# Reshaping a nanobody against a carboxymuconolactone decarboxylase-like protein

The surface this nanobody covers is helical, with a largely hydrophobic face next to a patch of charged side chains. It belongs to a bacterial carboxymuconolactone decarboxylase-like domain-containing protein. All structures here are computed rather than measured, as is every gain, loss or preservation of binding.

Target: MSENYDFKNLEPDGMTFMLTHRKEVMVSYMKMVGSLGEHLDEKTKQLIMLALQMTSPSPQAIKVIVPKALRAGATRDEILDAMILTVPSVGISTVLRILPDVLTALAEFAGDGG

Starting nanobody: EVQLVESGGGLVQAGGFLRLSCELRGSIFSTDLIAWFRQAPGKEREFVAGMVKFTLYAEFVKGRFTISRDNAKSTVYLQMSSLKPEDTAIYFCARQEFPIGYNDPSSYDYWGRGTQVTVSS

Modelled complex:
Amino acid sequence: MSENYDFKNLEPDGMTFMLTHRKEVMVSYMKMVGSLGEHLDEKTKQLIMLALQMTSPSPQAIKVIVPKALRAGATRDEILDAMILTVPSVGISTVLRILPDVLTALAEFAGDGG
Amino acid sequence: EVQLVESGGGLVQAGGFLRLSCELRGSIFSTDLIAWFRQAPGKEREFVAGMVKFTLYAEFVKGRFTISRDNAKSTVYLQMSSLKPEDTAIYFCARQEFPIGYNDPSSYDYWGRGTQVTVSS
């Protein structure tokens, strides 16, 4: 099925484009994600995902993942250790560069919770 | 800031139907996933249905429930039909801003207080 759309009037937002014009891809992706980790508890899944983020870290991804891990029951030290555990693989420079974003996300969650 | 207010719960006989409403207040975007979860006594919250620009349903729904949205009223609905005693639970409305993990409660940052649905045999 071809979709007709006017490129002059498309929003430049990637999420909006995918949810609107590639719905089948997004539905399939979300179902696949929802099926992952059947034999792991949610805390474990989120700590693994945080560790994997260290291979290509972004501040925006950290802002999503850290609160999710905390809500799943991870402690602050567990989150820090999951990140630091990756040092032999990704290098200490990588960890040091993203660590401020992790610390900021941890502080913002605590401030919200009191 | 976001607030979700559920209504429409109640007591209904098996085979009956009910429509739950979730009023959306605050900064909610069209890319946000709005979902219904339910929690029976002694059980964990489980995903029922979700909506962004398309719909997602838990397998146990099997066409019995329909999620919809009325943007003019800023309200998301869960139309439930062919209700079974097993559907008895508190039903919660929830929102996540970045809709990747739709069926995991920890992905949702805002929750309503819930509305009780009781299905008698």

Numbering runs sequentially along each chain and follows no antibody scheme. The binder's CDR1, CDR2 and part of CDR3 cover the target's hydrophobic face, from M15 to G34. The later part of CDR3 meets the target's E42, K68 and R71.

Each design is built on the best one so far, called the reference, and compared with it. Replaced residues always belong to the binder, and the partners they touch belong to the target.

## CDR3 from the hydrophobic face to the charged patch

The first design combines S107I and D109E in CDR3. S107 hydrogen-bonds to K68, while D109 only grazes R71. Probably, the pair leaves the binder holding the target less tightly in the model. No reliable bound arrangement emerges, but isoleucine has no hydroxyl to offer K68, which may explain part of the loss.

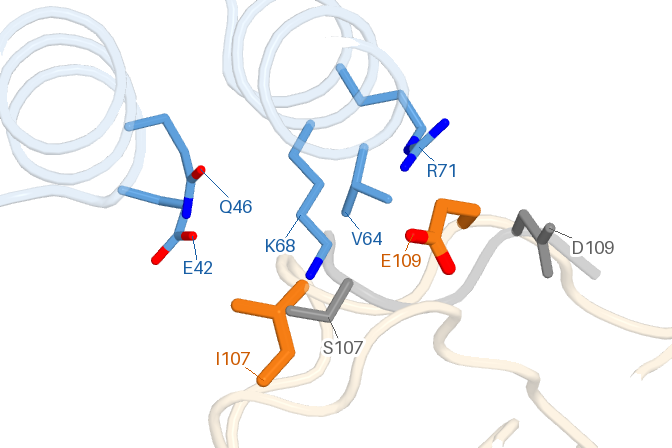
S107I and D109E near the target's E42, K68 and R71, with old side chains gray, new ones orange and target residues blue. Each close-up shows one of several predicted models, with close polar atoms joined by dashes; only those that persist from model to model count as bonds in the text.

Next come Y102L and S107Q. Y102 lies against M30 and K31, and S107 is again the partner of K68. Predicted affinity is diminished versus the reference, and the binder's placement is uncertain. Leucine gives up a broad aromatic face, and glutamine may be too long to reproduce serine's hydrogen bond.

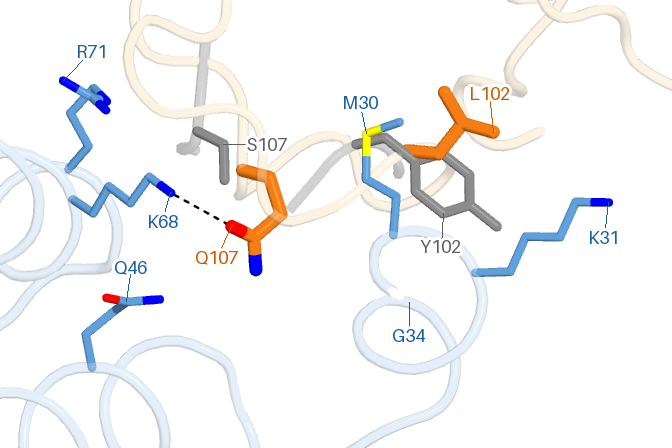
S107Q and Y102L, with the target's M30, K31, K68 and R71.

G101N and Y108H alter two marginal CDR3 contacts: G101 brushes V33, and Y108 brushes R71. Binding-wise, the variant is predicted to be about unchanged. N101 hydrogen-bonds to K68 and H108 stays at the edge of R71, but the binder's D104 loses its salt bridge to K68. One polar contact seems to have been traded for another, and the starting nanobody remains the reference.

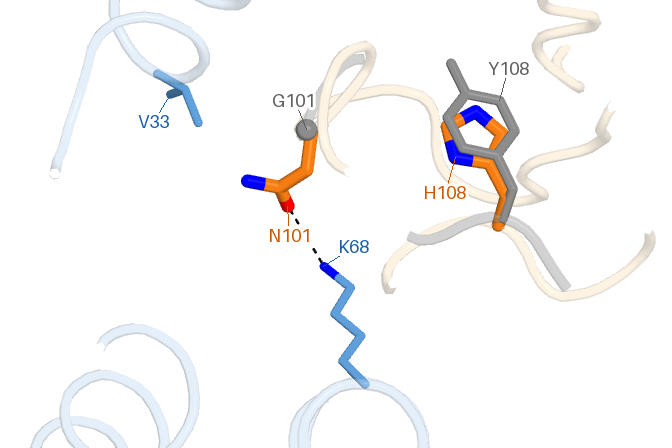
G101N and Y108H, with the target's V33 and K68.

## The loops over the hydrophobic face

K53F in CDR2 is paired with N103M in CDR3. K53 rests on L19 and T20, while N103 sits against G34 and hydrogen-bonds to its backbone. The prediction classes this pair as affinity-reducing, with no dependable model of the complex. Methionine cannot replace the amide's hydrogen bond, and a rigid ring may fit poorly where flexible lysine lay.

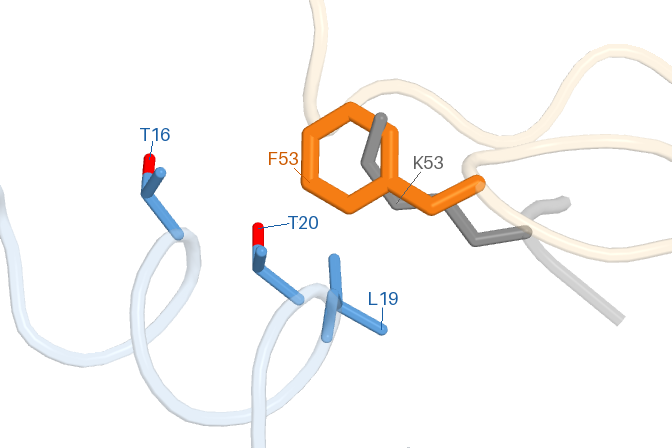
K53F beside the target's T16, L19 and T20.

Another design carries L56R and S106Q. In CDR2, L56 skims V27, M30 and K31. In CDR3, S106 nestles against R71 and A72, with a backbone hydrogen bond to R71. The binder is predicted to be looser than the reference, and its position is unresolved. Arginine may be repelled by K31, and glutamine may be too long for the space by A72.

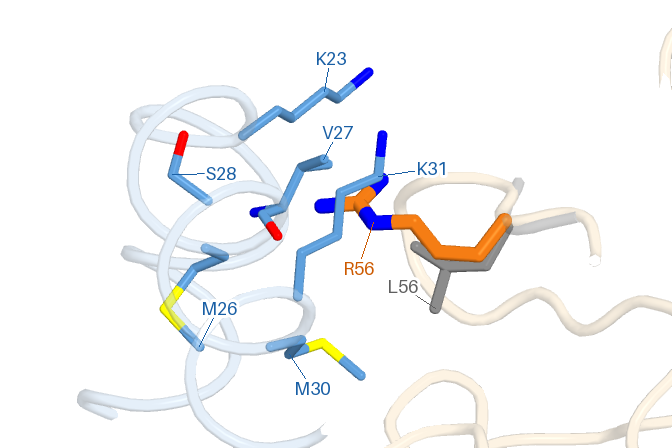
L56R laid onto the earlier design's pose, near the target's V27, M30 and K31.

F54Y comes with Y108P. F54 in CDR2 has the broadest contact of any binder residue, touching L19, K23, M26, V27 and M30, whereas Y108 hardly reaches R71. The model suggests that these replacements leave the binder attached less tightly, and it cannot place the complex with confidence. An added hydroxyl may be hard to bury among those mostly nonpolar neighbors, and proline could distort CDR3.

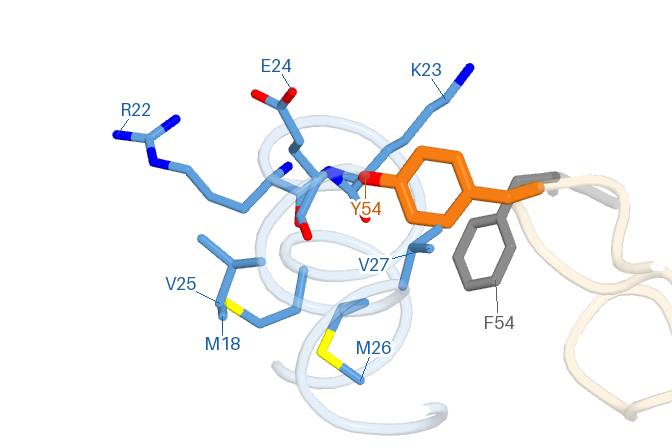
F54Y laid onto the earlier design's pose, near the target's K23, M26 and V27.

Y102R and D109S replace the ring lying on M30 and K31 and the acid at the fringe of R71. Computed affinity falls below that of the reference, with no trustworthy structure to inspect. Charge is a plausible cause, since the pair puts a cation beside K31 and removes an anion near R71.

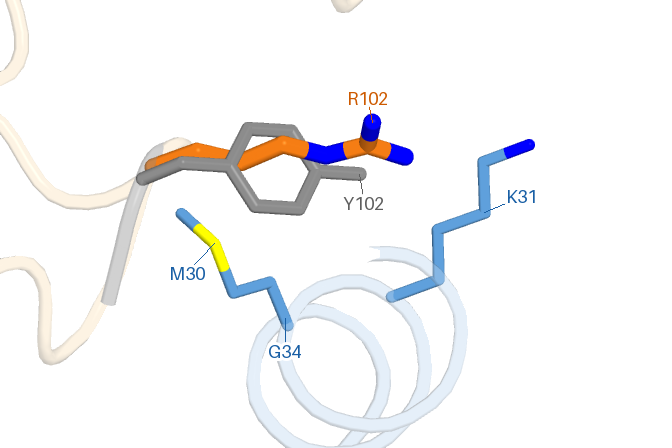
Y102R laid onto the earlier design's pose, beside the target's M30, K31 and G34.

I100V is combined with Y108D. I100 in CDR3 presses against Y29 and V33, and Y108 has only its faint contact with R71. Predicted binding is impaired, and the arrangement is in doubt. Valine, one carbon shorter, may leave a hydrophobic gap. Position 108 might also need a ring, as histidine appears in a neutral design and proline and aspartate in losing ones.

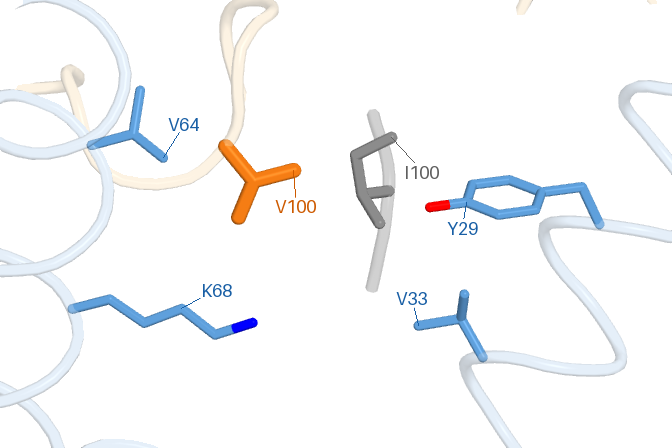
I100V laid onto the earlier design's pose, with the target's Y29, V33, V64 and K68.

L33F in CDR1 and L56P in CDR2 change two leucines that lightly touch M30, with L56 also skirting V27 and K31. The prediction puts this design in the affinity-reducing class and gives no firm placement. Such thin contacts do not explain the loss, though proline might disturb the loop carrying the binder's F54.

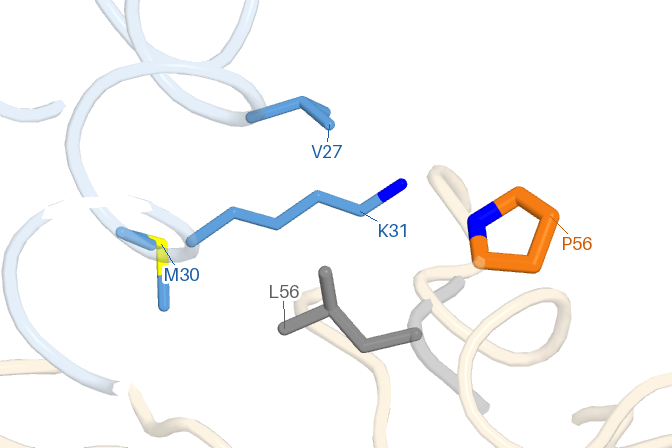
L56P laid onto the earlier design's pose, near the target's V27, M30 and K31.

F54Y now appears with N103K, changing both the ring set among L19, M26 and M30 and the amide bonded to the backbone of G34. The modelled binder is likely looser than the reference, and again it has no reliable position. Tyrosine has now lost with two different partners, which casts suspicion on its hydroxyl, though both partners could be harmful themselves.

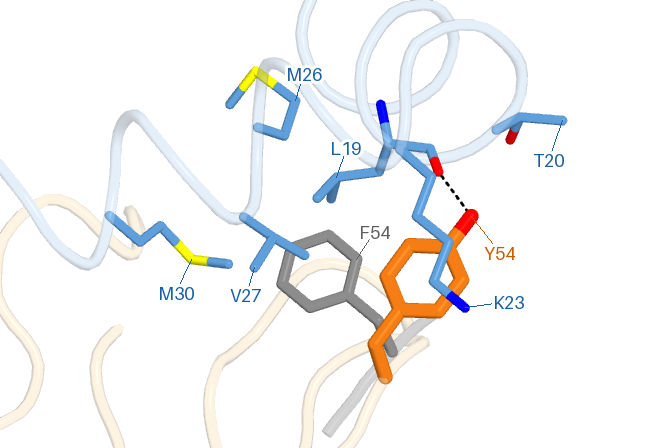
F54Y among the target's L19, K23, M26, V27 and M30.

## CDR3 around the target's E42, K68 and R71

E97P and D104S each remove an acid from CDR3. E97 has no lasting contact with the target. D104 forms a salt bridge with K68 but also lies against the negatively charged E42. The pair probably leaves the binder gripping far more tightly, according to the prediction, and this design becomes the reference.

S104 hydrogen-bonds to E42, as does the binder's S106, and the binder's P99 gains contact with L19. Replacing repulsion with hydrogen bonds seems to be worth more than the lost salt bridge. P97 makes no steady contact but may stiffen the loop, so the credit cannot be divided.

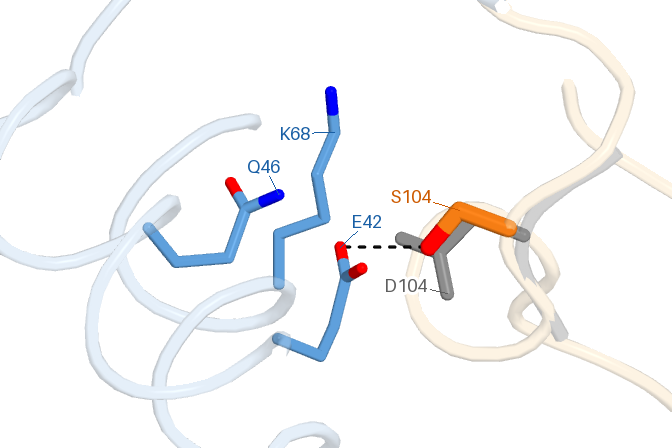
D104S beside the target's E42, Q46 and K68.

On this new reference come S106R and Y110M. S106 now hydrogen-bonds to E42 as well as meeting R71 and A72, while Y110, at the end of CDR3, has no stable partner. Predicted affinity is greatly diminished, and no credible complex results. Arginine could in principle pair with E42, but it may be too large here and would sit close to the positive K68 and R71.

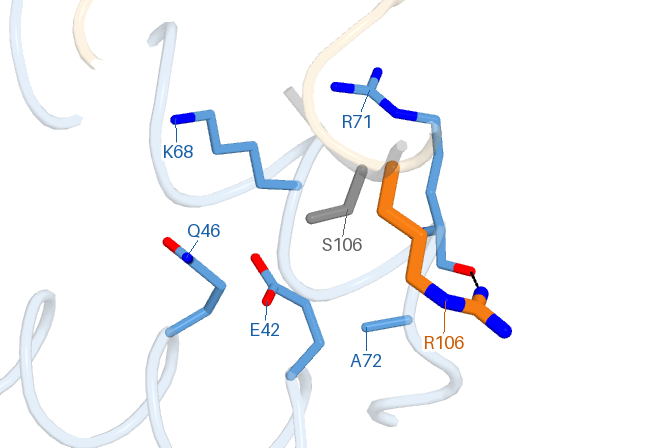
S106R among the target's E42, K68, R71 and A72.

F98H is paired with D109T. In this reference, F98 of CDR3 leans on V64, and D109 still just reaches R71. For binding, the variant is predicted to be severely impaired, with an uncertain placement. Histidine is smaller and more polar than phenylalanine and may cover V64 poorly. The loss of the acid at 109 could also matter.

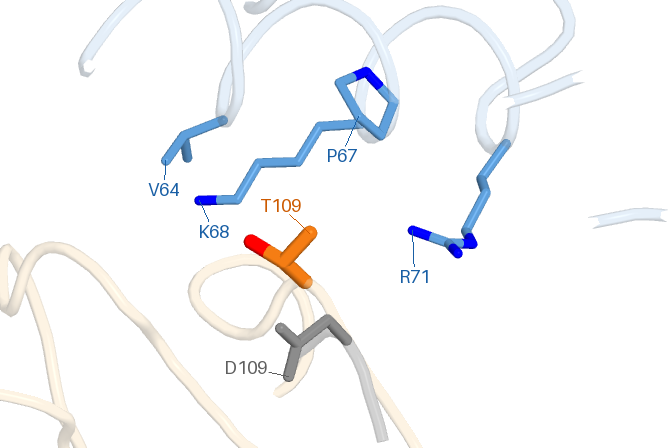
D109T near the target's V64, K68 and R71.

S106V and S107D change neighboring serines. S106 holds its contacts with E42, R71 and A72, while S107 now only brushes K68 and R71. The pair is classed as affinity-enhancing in the prediction and becomes the reference.

V106 gives up the hydrogen bond to E42 but fits against E42, R71 and A72, and it keeps the backbone bond to R71. D107 forms a salt bridge with K68. The lysine thus regains an acidic partner, apparently without the repulsion from E42 seen at position 104. Either replacement, or both, may supply the gain.

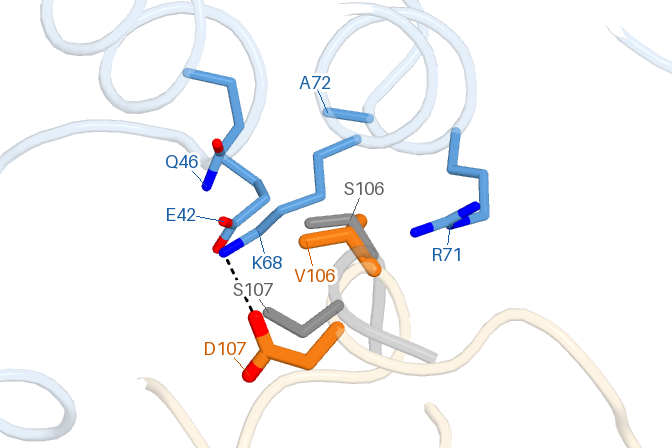
S106V and S107D, with the target's E42, K68, R71 and A72.

L33N and V106L replace the CDR1 leucine that grazes M30 and the valine seated against E42, R71 and A72. The binder is expected to be much looser than the reference. N33 has no steady contact, while L106 keeps valine's partners and adds K68. The binder's L56 gains contact with M30 and its F98 with Q60, but its Y108 loses a backbone hydrogen bond to R71. Additional contacts need not mean a better fit: leucine may nudge the loop out of place, or asparagine may unsettle CDR1.

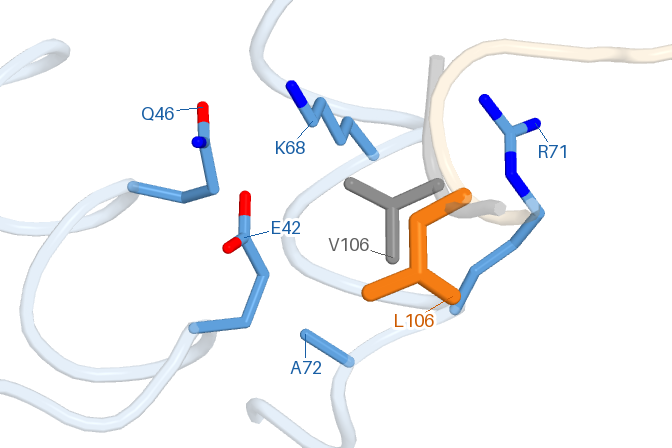
V106L among the target's E42, K68, R71 and A72.

Q96T and F98Y lie early in CDR3. Q96 has no persistent target contact, and F98 in this reference merely skims M15. In the model, the pair probably makes the binder hold more tightly, and the design becomes the reference. Y98 settles against V64, while T96 still has no steady partner. Unlike histidine, tyrosine keeps the six-membered ring, which may suit this spot, though threonine could help indirectly through loop shape.

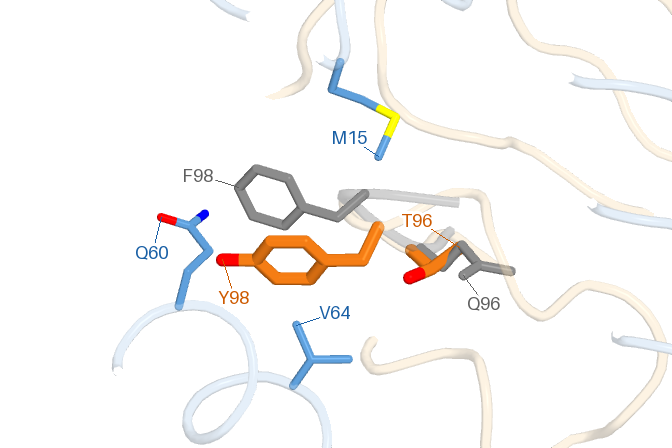
F98Y and Q96T, with the target's M15, Q60 and V64.

## CDR2 and the target's L19 to K31

F54H accompanies D109G. F54 still spans L19, K23, M26, V27 and M30, and D109 remains at the margin of R71. Computed affinity drops far below that of the reference, and the complex is poorly defined. A smaller, polar ring probably suits this hydrophobic site badly. Every design that alters D109 has also lost, so it may matter more than its faint contact suggests.

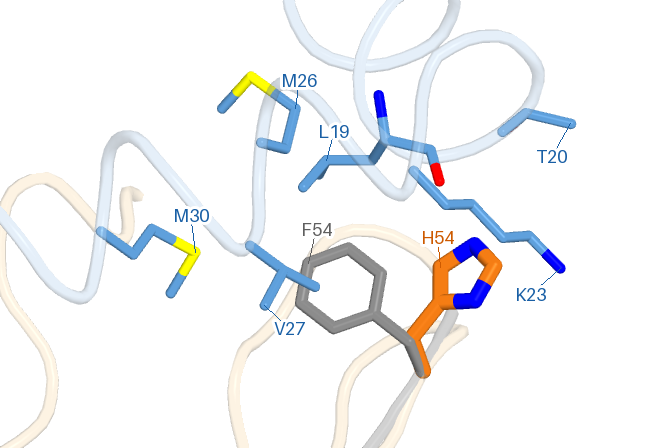
F54H laid onto the earlier design's pose, among the target's L19, K23, M26, V27 and M30.

F54R and L56M both fall in CDR2, where F54 covers that same site and L56 now rests on K31. Predicted binding is heavily impaired, and the binder cannot be placed reliably. Leucine to methionine is a mild change, so the likelier cause is a positive charge among nonpolar side chains and next to K23.

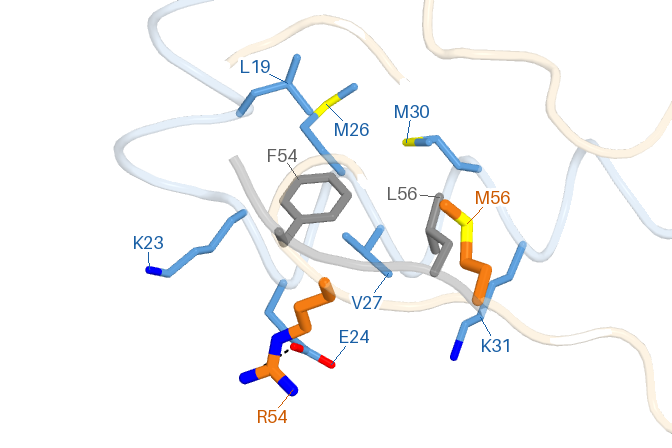
F54R and L56M, with the target's L19, K23, M26, V27, M30 and K31.

K53L is combined with Y102F. K53 lies on L19 and makes a backbone hydrogen bond to K23, while Y102 rests on M30. The predicted classification is affinity-reducing, so the reference stands. L53 touches L19 and T20 but lacks the bond to K23, and F102 touches M30 and K31. The missing bond may contribute, although the contacts do not settle which replacement is responsible.

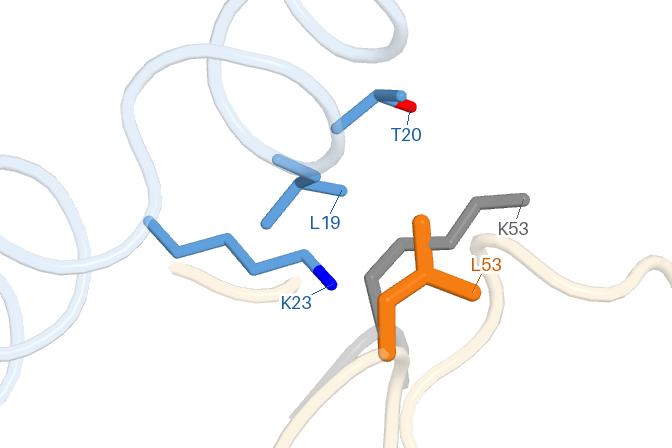
K53L beside the target's L19, T20 and K23.

## The interface as a whole

The best design carries Q96T, E97P, F98Y, D104S, S106V and S107D, all in CDR3. Its interface is modelled with confidence, and it is predicted to bind far better than the starting nanobody.

Final nanobody: EVQLVESGGGLVQAGGFLRLSCELRGSIFSTDLIAWFRQAPGKEREFVAGMVKFTLYAEFVKGRFTISRDNAKSTVYLQMSSLKPEDTAIYFCARTPYPIGYNSPVDYDYWGRGTQVTVSS

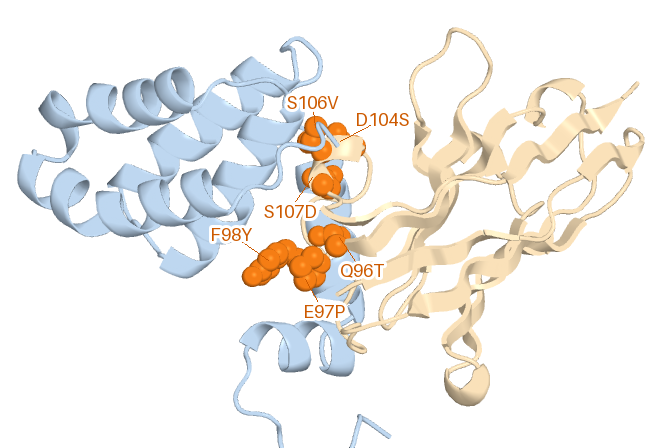
The final complex, with the target pale blue, the binder pale orange and side chains that differ from the start shown as orange spheres.

Since replacements always come in pairs, preferences at single positions are inferences. On the hydrophobic face, the predictions favor keeping the binder's F54 as phenylalanine, with no added polarity or charge. They also favor P99 against M15 and L19, a full-sized I100 against Y29 and V33, and Y102 on M30. The binder's K53 and N103 add hydrogen bonds to K23 and G34, and no design that replaces them or the binder's L33, L56 or D109 improves on its reference.

Toward the charged patch, the predictions favor tyrosine at binder position 98 against V64, with threonine and proline just before it. Position 104 suits a small neutral residue, 106 a compact one such as valine, and 107 an aspartate that pairs with K68. The backbone hydrogen bonds from positions 106 and 108 to R71 appear worth preserving. What the predictions disfavor is an acid pressed against the target's E42, a long side chain at binder position 106, and new positive charge beside the target's lysines and R71.